Researcher: The target is a WXG100 family type VII secretion target from Pseudoclavibacter: MMQGGNPEDMERVKTVIETERGEVEQAMRALQAQVDSLIPDIWNGPDADAFVAEFNGDVVSRFEAVLQDMETAANELGRNAEEQRMTSAS

The starting antibody Fv, numbered sequentially along its heavy (H:) and light (L:) chains, is: VH: QVQLQESGPGLVKPSQTLSLTCTVSAYSITSKYSWNWIRQHPGKGLEWIGYIDGEGLILYNPSLKSRVTISRDTSKNQFSLKLSSVTAADTAVYYCARLDKTIGVDSWGQGTTLTVSS VL: DIQMTQSPSSLSASVGDRVTITCRASQNISRLVAWYQQKPGKVPKPLIYSASRLQSGVPSRFSGSGSGTDFTLTISSLQPEDVATYFCHQYYFSPLTFGAGTKLELK

The two are predicted to dock like this:
Amino acid sequence: MMQGGNPEDMERVKTVIETERGEVEQAMRALQAQVDSLIPDIWNGPDADAFVAEFNGDVVSRFEAVLQDMETAANELGRNAEEQRMTSAS
Amino acid sequence: QVQLQESGPGLVKPSQTLSLTCTVSAYSITSKYSWNWIRQHPGKGLEWIGYIDGEGLILYNPSLKSRVTISRDTSKNQFSLKLSSVTAADTAVYYCARLDKTIGVDSWGQGTTLTVSS
Amino acid sequence: DIQMTQSPSSLSASVGDRVTITCRASQNISRLVAWYQQKPGKVPKPLIYSASRLQSGVPSRFSGSGSGTDFTLTISSLQPEDVATYFCHQYYFSPLTFGAGTKLELK
């Protein structure tokens, strides 16, 4: 039995990851925009500034790290699929 | 009060991997800050490379992500940078830095100059 | 990426002058801007955080203002020791970015 993966399935999963990453990023940006809309018109002062900074530093940064991991996983699948095609073509 | 000290080679040849370590004193790298690598090119501004935070979460500048690895050793209170496949464009002063999410970068190491030369 | 466009790139002024340096963000970054002073051969020194809050030990002639996209660093009466390069820095979200700097010189 040949070891390795099916390149077409790898690329399908890669596309799913890329699509879901886009959806996660859109949701994160929408949430961030809602939080940012508090300052300065609704909430102003050092407590408001700290809240936005802590939200971005804690919540948004974790989303960003997940988005970077999803990108890495998708790129690895793309490289592996290409390697499987090159191996099969030779 | 927090002290950050970079260490590593001052000269690296093209295509090699740069490896730098930052030793942190007076605060644990597992505390609430992020621990950043930032570089300053000759005659240019500052460029953020990436960070590792107190929980071990790592985030990279997308422009450098394919060549950068950040890691830490909590037992030595150190965090490190590896930058692969260096070119002359990577010549810069490299800083480690502590960032507080409400203040920005609040503490800088003294910087270490890296020169990439054949 | 959030670009921080800093102007002017260089500036000459006399002792006692009011100096204004601006930074414009490519998107709303709330008030999450800091300003730094860097003298030749030295590390950046924090001056202002949260757009307008003065760091401890920084002379009161320094002030900051702005919210959203437009930010200003002001030196109310320039002193000889203020000769330096000044940078803005956004810490709203990654990648963290900096203005290109303003080199301030005495006339």
């Amino acid at each position: 039995m040949m070891q390795g993966g099916n390149p077409e399935d790898m690329e399908r999963v890669k596309t799913v990851i890329e699509t879901e990453r886009g959806e996660v990023e859109q949701a994160m940006r929408a949430l961030q925009a809602q939080v940012d809309s508090l300052i300065p018109d609704i909430w102003n002062g050092p407590d408001a500034d700290a809240f936005v900074a802590e939200f971005n530093g804690d919540v948004v940064s974790r989303f960003e790290a997940v988005l970077q991991d999803m990108e890495t996983a998708a790129n690895e699948l793309g490289r592996n699929a290409e390697e499987q095609r090159m191996t099969s073509a030779s | 009060q927090v002290q950050l000290q970079e260490s590593g080679p001052g000269l690296v040849k093209p295509s090699q991997t740069l490896s730098l370590t930052c030793t942190v004193s007076a605060y644990s790298i597992t505390s609430k800050y992020s621990w950043n690598w930032i570089r300053q090119h000759p005659g240019k501004g500052l460029e953020w490379i990436g960070y590792i935070d107190g929980e071990g979460l790592i985030l990279y500048n997308p422009s450098l992500k394919s060549r950068v690895t950040i890691s830490r050793d909590t037992s030595k209170n150190q965090f490190s940078l590896k930058l692969s496949s260096v070119t002359a464009a990577d010549t810069a002063v490299y800083y480690c830095a502590r960032l507080d999410k409400t203040i920005g970068v609040d503490s800088w190491g003294q910087g270490t100059t890296l020169t990439v030369s054949s | 990426d959030i670009q921080m466009t800093q102007s002017p790139s260089s500036l000459s002024a006399s002792v006692g002058d009011r100096v204004t340096i601006t930074c414009r963000a490519s998107q709303n970054i709330s008030r999450l801007v800091a300003w730094y002073q860097q003298k030749p051969g030295k590390v950046p020194k924090p001056l202002i955080y949260s757009a307008s809050r003065l760091q401890s030990g920084v002379p009161s002639r320094f002030s900051g203002s702005g919210s959203g996209t437009d930010f200003t660093l002001t030196i109310s009466s320039l002193q000889p020791e203020d000769v330096a390069t000044y940078f803005c820095h956004q810490y709203y979200f990654s990648p963290l970015t900096f203005g290109a700097g303003t080199k301030l010189e005495l006339k």

Modeller: All structures and outcomes here are computed predictions, untested by experiment.

Researcher: H:L57 rests against the target's R62 and A65, and H:T102 against its A53. Does H:L57W+H:T102L compromise binding relative to the starting design?

Modeller: No, it's a predicted improvement and becomes the parent. The tryptophan also reaches V66, and the leucine adds D49. H:D53 and H:K101 gain salt bridges to R62 and E54, though some light-chain packing is lost. Broader nonpolar coverage probably helps, but neither mutation is isolated.

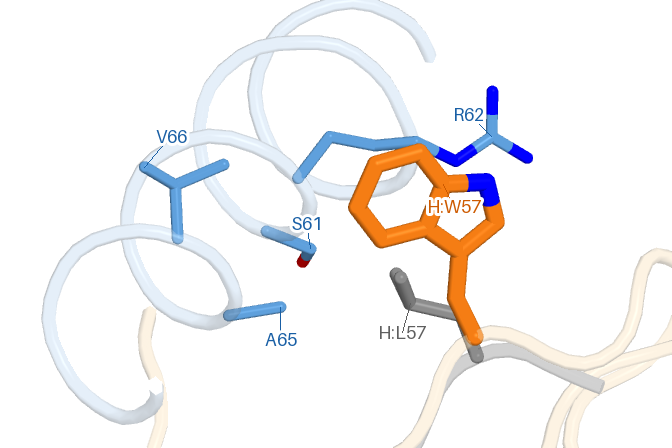
H:L57W near target R62, A65 and V66, with the old side chain gray, the new one orange and target residues blue. The close-ups each come from a single predicted structure, whose polar contacts are dashed; a bond that most other predictions lack is treated as absent in the text.

Researcher: H:W57 covers R62, A65 and V66, while H:L102 meets D49 and A53. Is the H:W57L+H:L102P variant a stronger binder than the parent?

Modeller: No, it's predicted to be weaker. The leucine misses V66, the proline shifts to A50 and E54, and both newly gained salt bridges disappear. The smaller side chains may fill the interface less well.

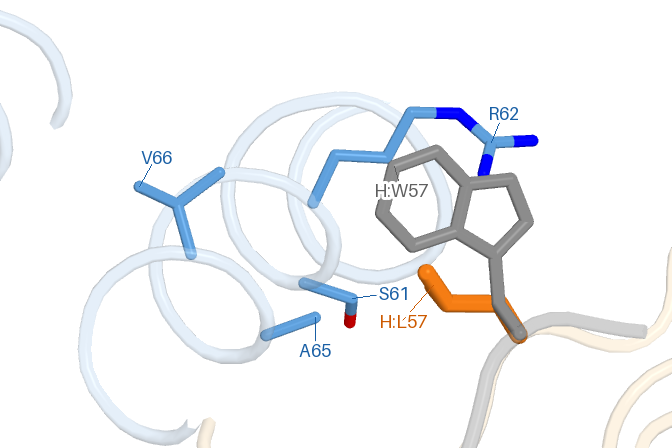
H:W57L beside target S61, R62, A65 and V66.

Researcher: Take those same heavy-chain sites, plus H:V105, with no steady contact, and L:F93, against Q32, N56 and V60. Does H:W57L+H:L102G+H:V105F+L:F93S make it bind better?

Modeller: No, modelled binding is worse. V66 is uncovered again, the glycine and serine only graze the target, and H:F105 makes no lasting contact. Lost packing is a plausible cause.

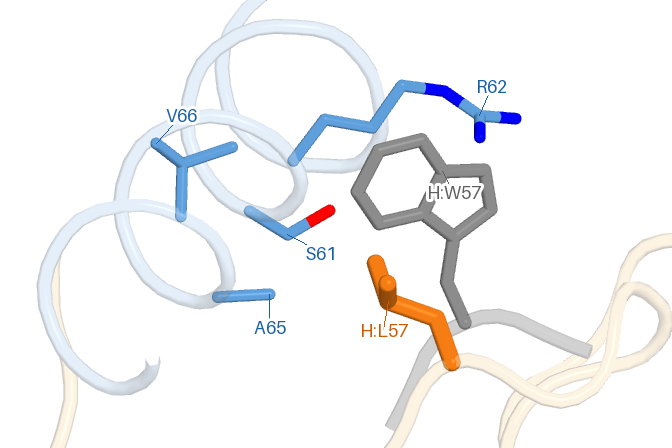
H:W57L with target S61, R62, A65 and V66.

Researcher: H:D53 pairs with R62, and L:Y92 hydrogen-bonds to D36 and N56 and touches V52. H:W57 and L:F93 sit as before. Rate H:D53W+H:W57A+L:Y92L+L:F93L as positive, negative or null for affinity.

Modeller: Strongly negative, by prediction. No reliable binding arrangement emerges, so the new contacts are unknown. Removing a salt bridge, a hydroxyl and aromatic surface together may be too much.

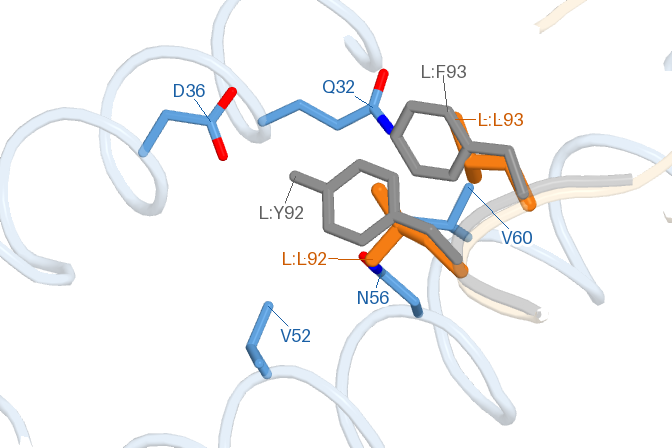
L:Y92L+L:F93L laid onto the parent's pose, near target Q32, D36, V52, N56 and V60.

Researcher: Now just those light-chain aromatics, lying along Q32, D36, V52, N56 and V60. Does L:Y92N+L:F93Q leave binding unchanged?

Modeller: No, predicted binding goes up, and this becomes the parent. L:N92 hydrogen-bonds to Q32 and D36, L:Q93 lies against R29, and L:S30, L:R31 and L:L32 gain packing. Amides can both donate and accept hydrogen bonds, which likely suits this polar stretch of helix.

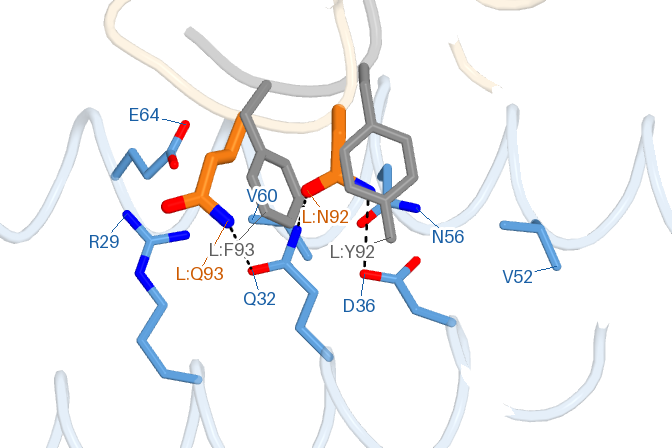
L:Y92N+L:F93Q among target R29, Q32, D36 and N56.

Researcher: H:L59 contacts E64, A65 and Q68. H:K101 touches A53 and E54 and forms a salt bridge with D58. Would H:L59N+H:K101Y bind any differently from the parent?

Modeller: Yes, much more weakly in the prediction. The asparagine trades its packing for a hydrogen bond to Q68. The tyrosine lies on A53, E54 and G57 but has no charge to offer D58. Either loss could be responsible.

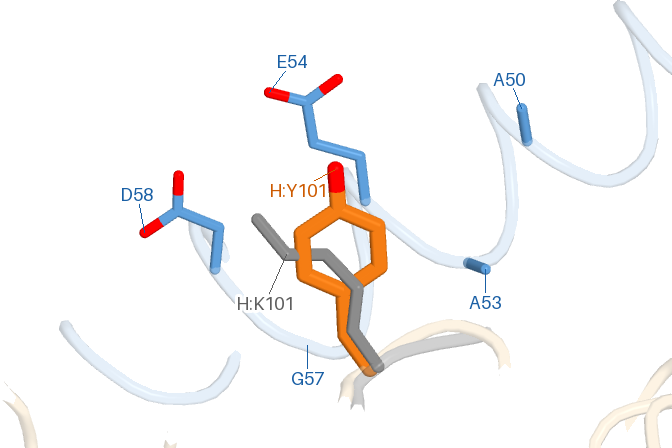
H:K101Y facing target A53, E54, G57 and D58.

Researcher: H:E55 pairs with R62, the H:Y60 backbone bonds to Q68, and L:N28 brushes D36 and S37. With H:K101 still paired to D58, does H:E55F+H:Y60F+H:K101E+L:N28P compromise binding?

Modeller: Yes, the prediction is far worse. H:F60 keeps the backbone bond, but H:F55 scarcely meets R62, the proline has no steady contact, and H:E101 puts negative charge beside D58. Two lost salt bridges and added repulsion are the likely cost.

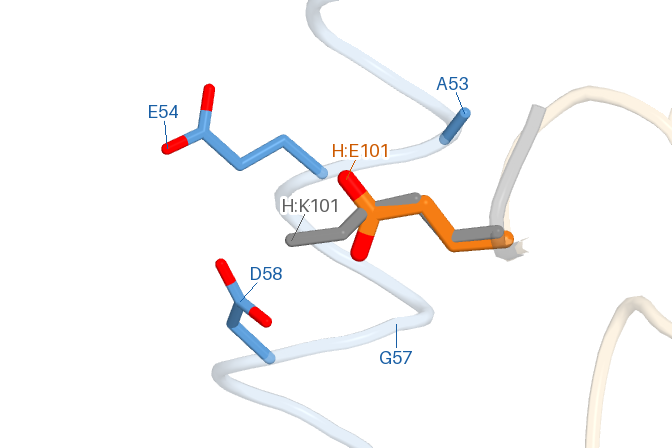
H:K101E near target A53, E54, G57 and D58.

Researcher: H:Y51 skims S61, and H:D53 now only skims R62, which H:E55 pairs with. L:N92 bonds to Q32 and D36. Is H:Y51R+H:D53E+H:E55D+L:N92D a stronger binder?

Modeller: No, it's predicted to be far weaker, with no dependable placement on the target. An aspartate at L:92 might repel D36, and a shorter acid at H:55 might miss R62, but both ideas are speculative.

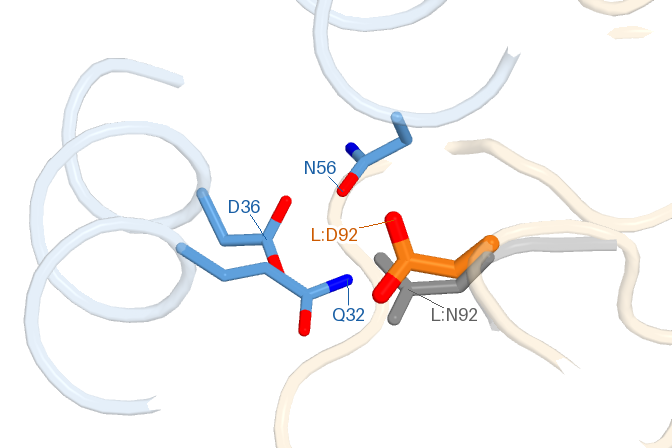
L:N92D overlaid on the parent's pose, with target Q32, D36 and N56.

Researcher: H:Y60 holds Q68 through its backbone, and L:L32 sits against A53 and N56. Does H:Y60Q+L:L32F improve binding?

Modeller: No, computed binding falls. The backbone bond survives, and the phenylalanine covers I39, V52 and A53. L:Q93 gains a bond to R29, but H:K65 loses its salt bridge to E71 and L:R31 its bond to N44. The mutations may be unsettling their neighbours.

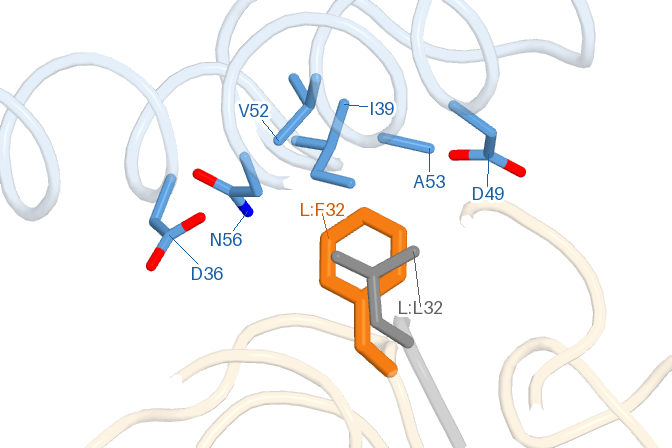
L:L32F near target I39, V52, A53 and N56.

Researcher: H:I58 grazes A65, and H:L59 spans E64, A65 and Q68. L:R31 touches I39, bonds to N44 and pairs with D49, next to L:L32 on A53 and N56. How would you rate H:I58P+H:L59R+L:R31K+L:L32F?

Modeller: The expected effect is strongly negative. The lysine keeps I39 and D49 but not N44, and the phenylalanine sits as before. The proline and arginine make only glancing contact, and the H:Y60–Q68 and H:K65–T72 bonds vanish. Proline may distort this heavy-chain strand.

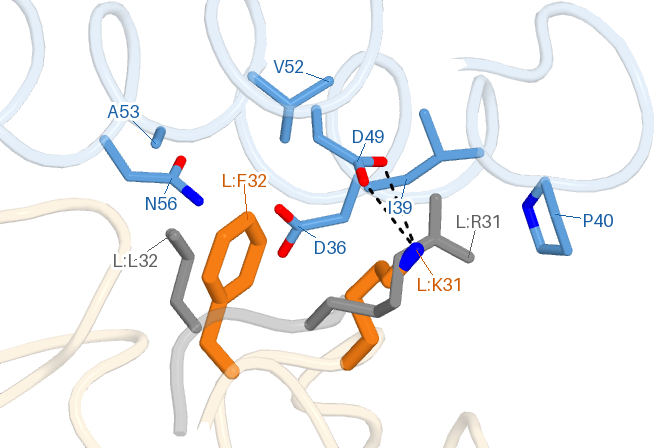
L:R31K+L:L32F around target I39, D49, V52 and A53.

Researcher: L:S94 bonds to E64 through both backbone and side chain. H:E55 still holds R62, H:L59 spans E64, A65 and Q68, and H:Y60 bonds to Q68. Does H:E55I+H:L59T+H:Y60F+L:S94R leave binding unchanged?

Modeller: No, predicted binding goes down. The arginine gains a salt bridge to E64 and a bond to the N56 backbone, and H:F60 holds Q68. But the isoleucine and threonine hardly engage, and H:K65 loses contacts with Q68 and T72. Those losses apparently outweigh the gains.

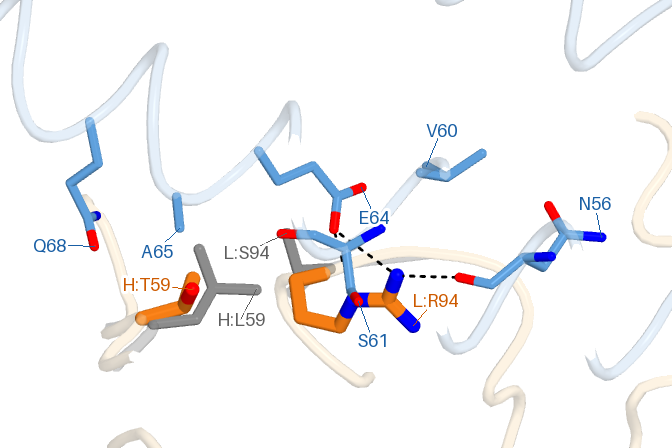
L:S94R+H:L59T alongside target N56, S61, E64, A65 and Q68.

Researcher: L:S30 touches D36 and L:S94 bonds to E64, while H:I103 and L:L96 have no steady target contact. Would H:I103R+L:S30A+L:S94G+L:L96F bind any differently?

Modeller: Yes, more strongly by prediction, making it the parent. The alanine stays on D36, the glycine keeps only the backbone bond to E64, and H:L59 slips off A65. H:R103 and L:F96 form no stable target contacts either. The contacts don't explain this gain.

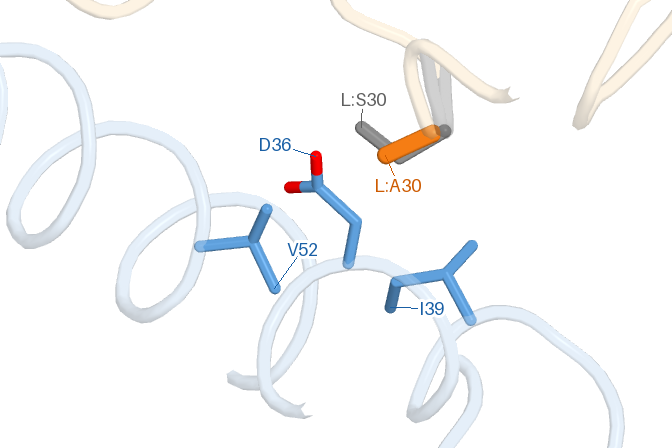
L:S30A near target D36, I39 and V52.

Researcher: H:Y51 lightly touches S61, and H:L59 now rests on E64 and Q68. Does H:Y51R+H:L59D compromise binding?

Modeller: Yes, severely in the model. The arginine bonds to S61 and the aspartate to Q68, but that acid sits near E64, and H:W57 loses its packing against R62. Repulsion and poorer packing probably cost more than the hydrogen bonds return.

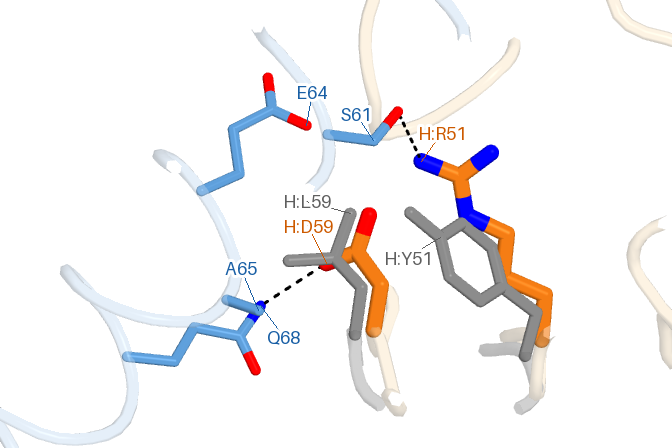
H:Y51R+H:L59D facing target S61, E64, A65 and Q68.

Researcher: With H:L59 on E64 and Q68, and the H:Y60 backbone bonded to Q68, is H:L59P+H:Y60S a stronger binder?

Modeller: No, it's predicted to be much weaker. The serine retains the backbone bond and H:Y51 gains a bond to S61, but the proline only brushes the helix, and H:K65 loses E71. The leucine's packing again seems hard to replace.

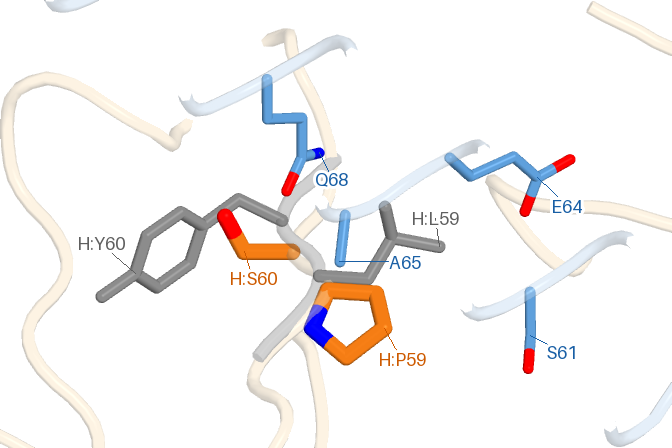
H:L59P+H:Y60S beside target S61, E64, A65 and Q68.

Researcher: H:L102 and L:L32 both touch A53, and the latter also meets N56. Does H:L102F+L:L32I make it bind better?

Modeller: No, predicted binding stays about the same, so the parent stands. The phenylalanine adds D49 and A50, and the isoleucine adds V52. This patch seems to accept different nonpolar shapes without rewarding extra contact.

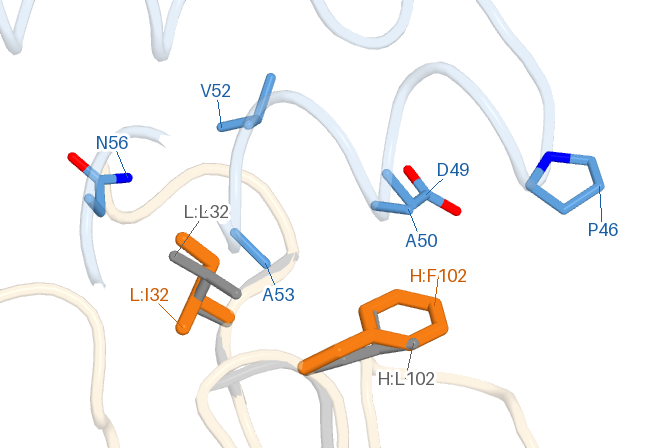
H:L102F+L:L32I over target D49, A50, V52, A53 and N56.

Researcher: H:Y51 grazes S61, and H:L102 rests on A53. Is H:Y51F+H:L102I positive, negative or null for affinity?

Modeller: Null, most likely, as modelled, and the parent stays. The phenylalanine still grazes S61, while the isoleucine covers A50, A53 and E54. The tyrosine hydroxyl appears dispensable.

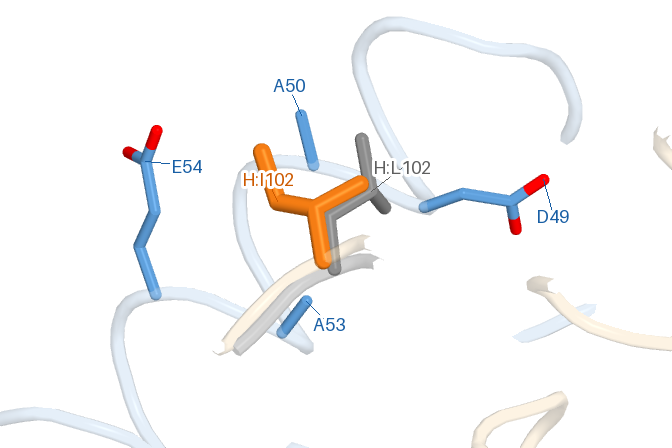
H:L102I against target A50, A53 and E54.

Researcher: Which design comes out best?

Modeller: The one carrying H:L57W+H:T102L+H:I103R+L:S30A+L:Y92N+L:F93Q+L:S94G+L:L96F. It is predicted to bind far better than the start, with a confidently modelled interface.

Its sequence is: VH: QVQLQESGPGLVKPSQTLSLTCTVSAYSITSKYSWNWIRQHPGKGLEWIGYIDGEGWILYNPSLKSRVTISRDTSKNQFSLKLSSVTAADTAVYYCARLDKLRGVDSWGQGTTLTVSS VL: DIQMTQSPSSLSASVGDRVTITCRASQNIARLVAWYQQKPGKVPKPLIYSASRLQSGVPSRFSGSGSGTDFTLTISSLQPEDVATYFCHQYNQGPFTFGAGTKLELK

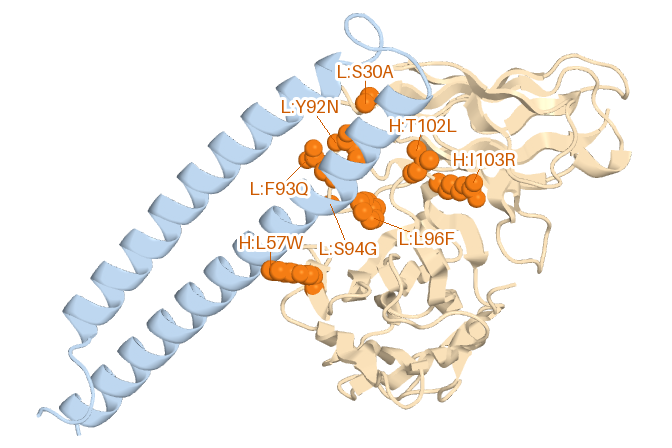
The final complex, with the target pale blue, the binder pale orange and side chains that differ from the start as orange spheres.

Researcher: What does this target want from a binder?

Modeller: The predictions favor nonpolar packing surrounded by matched charges, though mutations always came in groups, so individual roles are inferred. Packing comes from tryptophan at H:57 over R62, A65 and V66, and leucine at H:59 against E64 and Q68. Near A53, leucine, isoleucine or phenylalanine suits H:102, and leucine or isoleucine suits L:32.

The favored charge pairs are H:E55 with R62, H:K101 with D58, H:K65 with E71, and L:R31 and L:R53 with D49. Amides at L:92 and L:93 suit R29, Q32 and D36, while the backbones of H:60 and L:94 hold Q68 and E64.

The predictions argue against acids facing D58 or E64, prolines at H:58, H:59 or H:102, arginine at H:51 and phenylalanine at L:32. Every variant that replaced H:W57, H:L59, H:E55 or H:K101 also fared worse in the model, even when it gained new hydrogen bonds.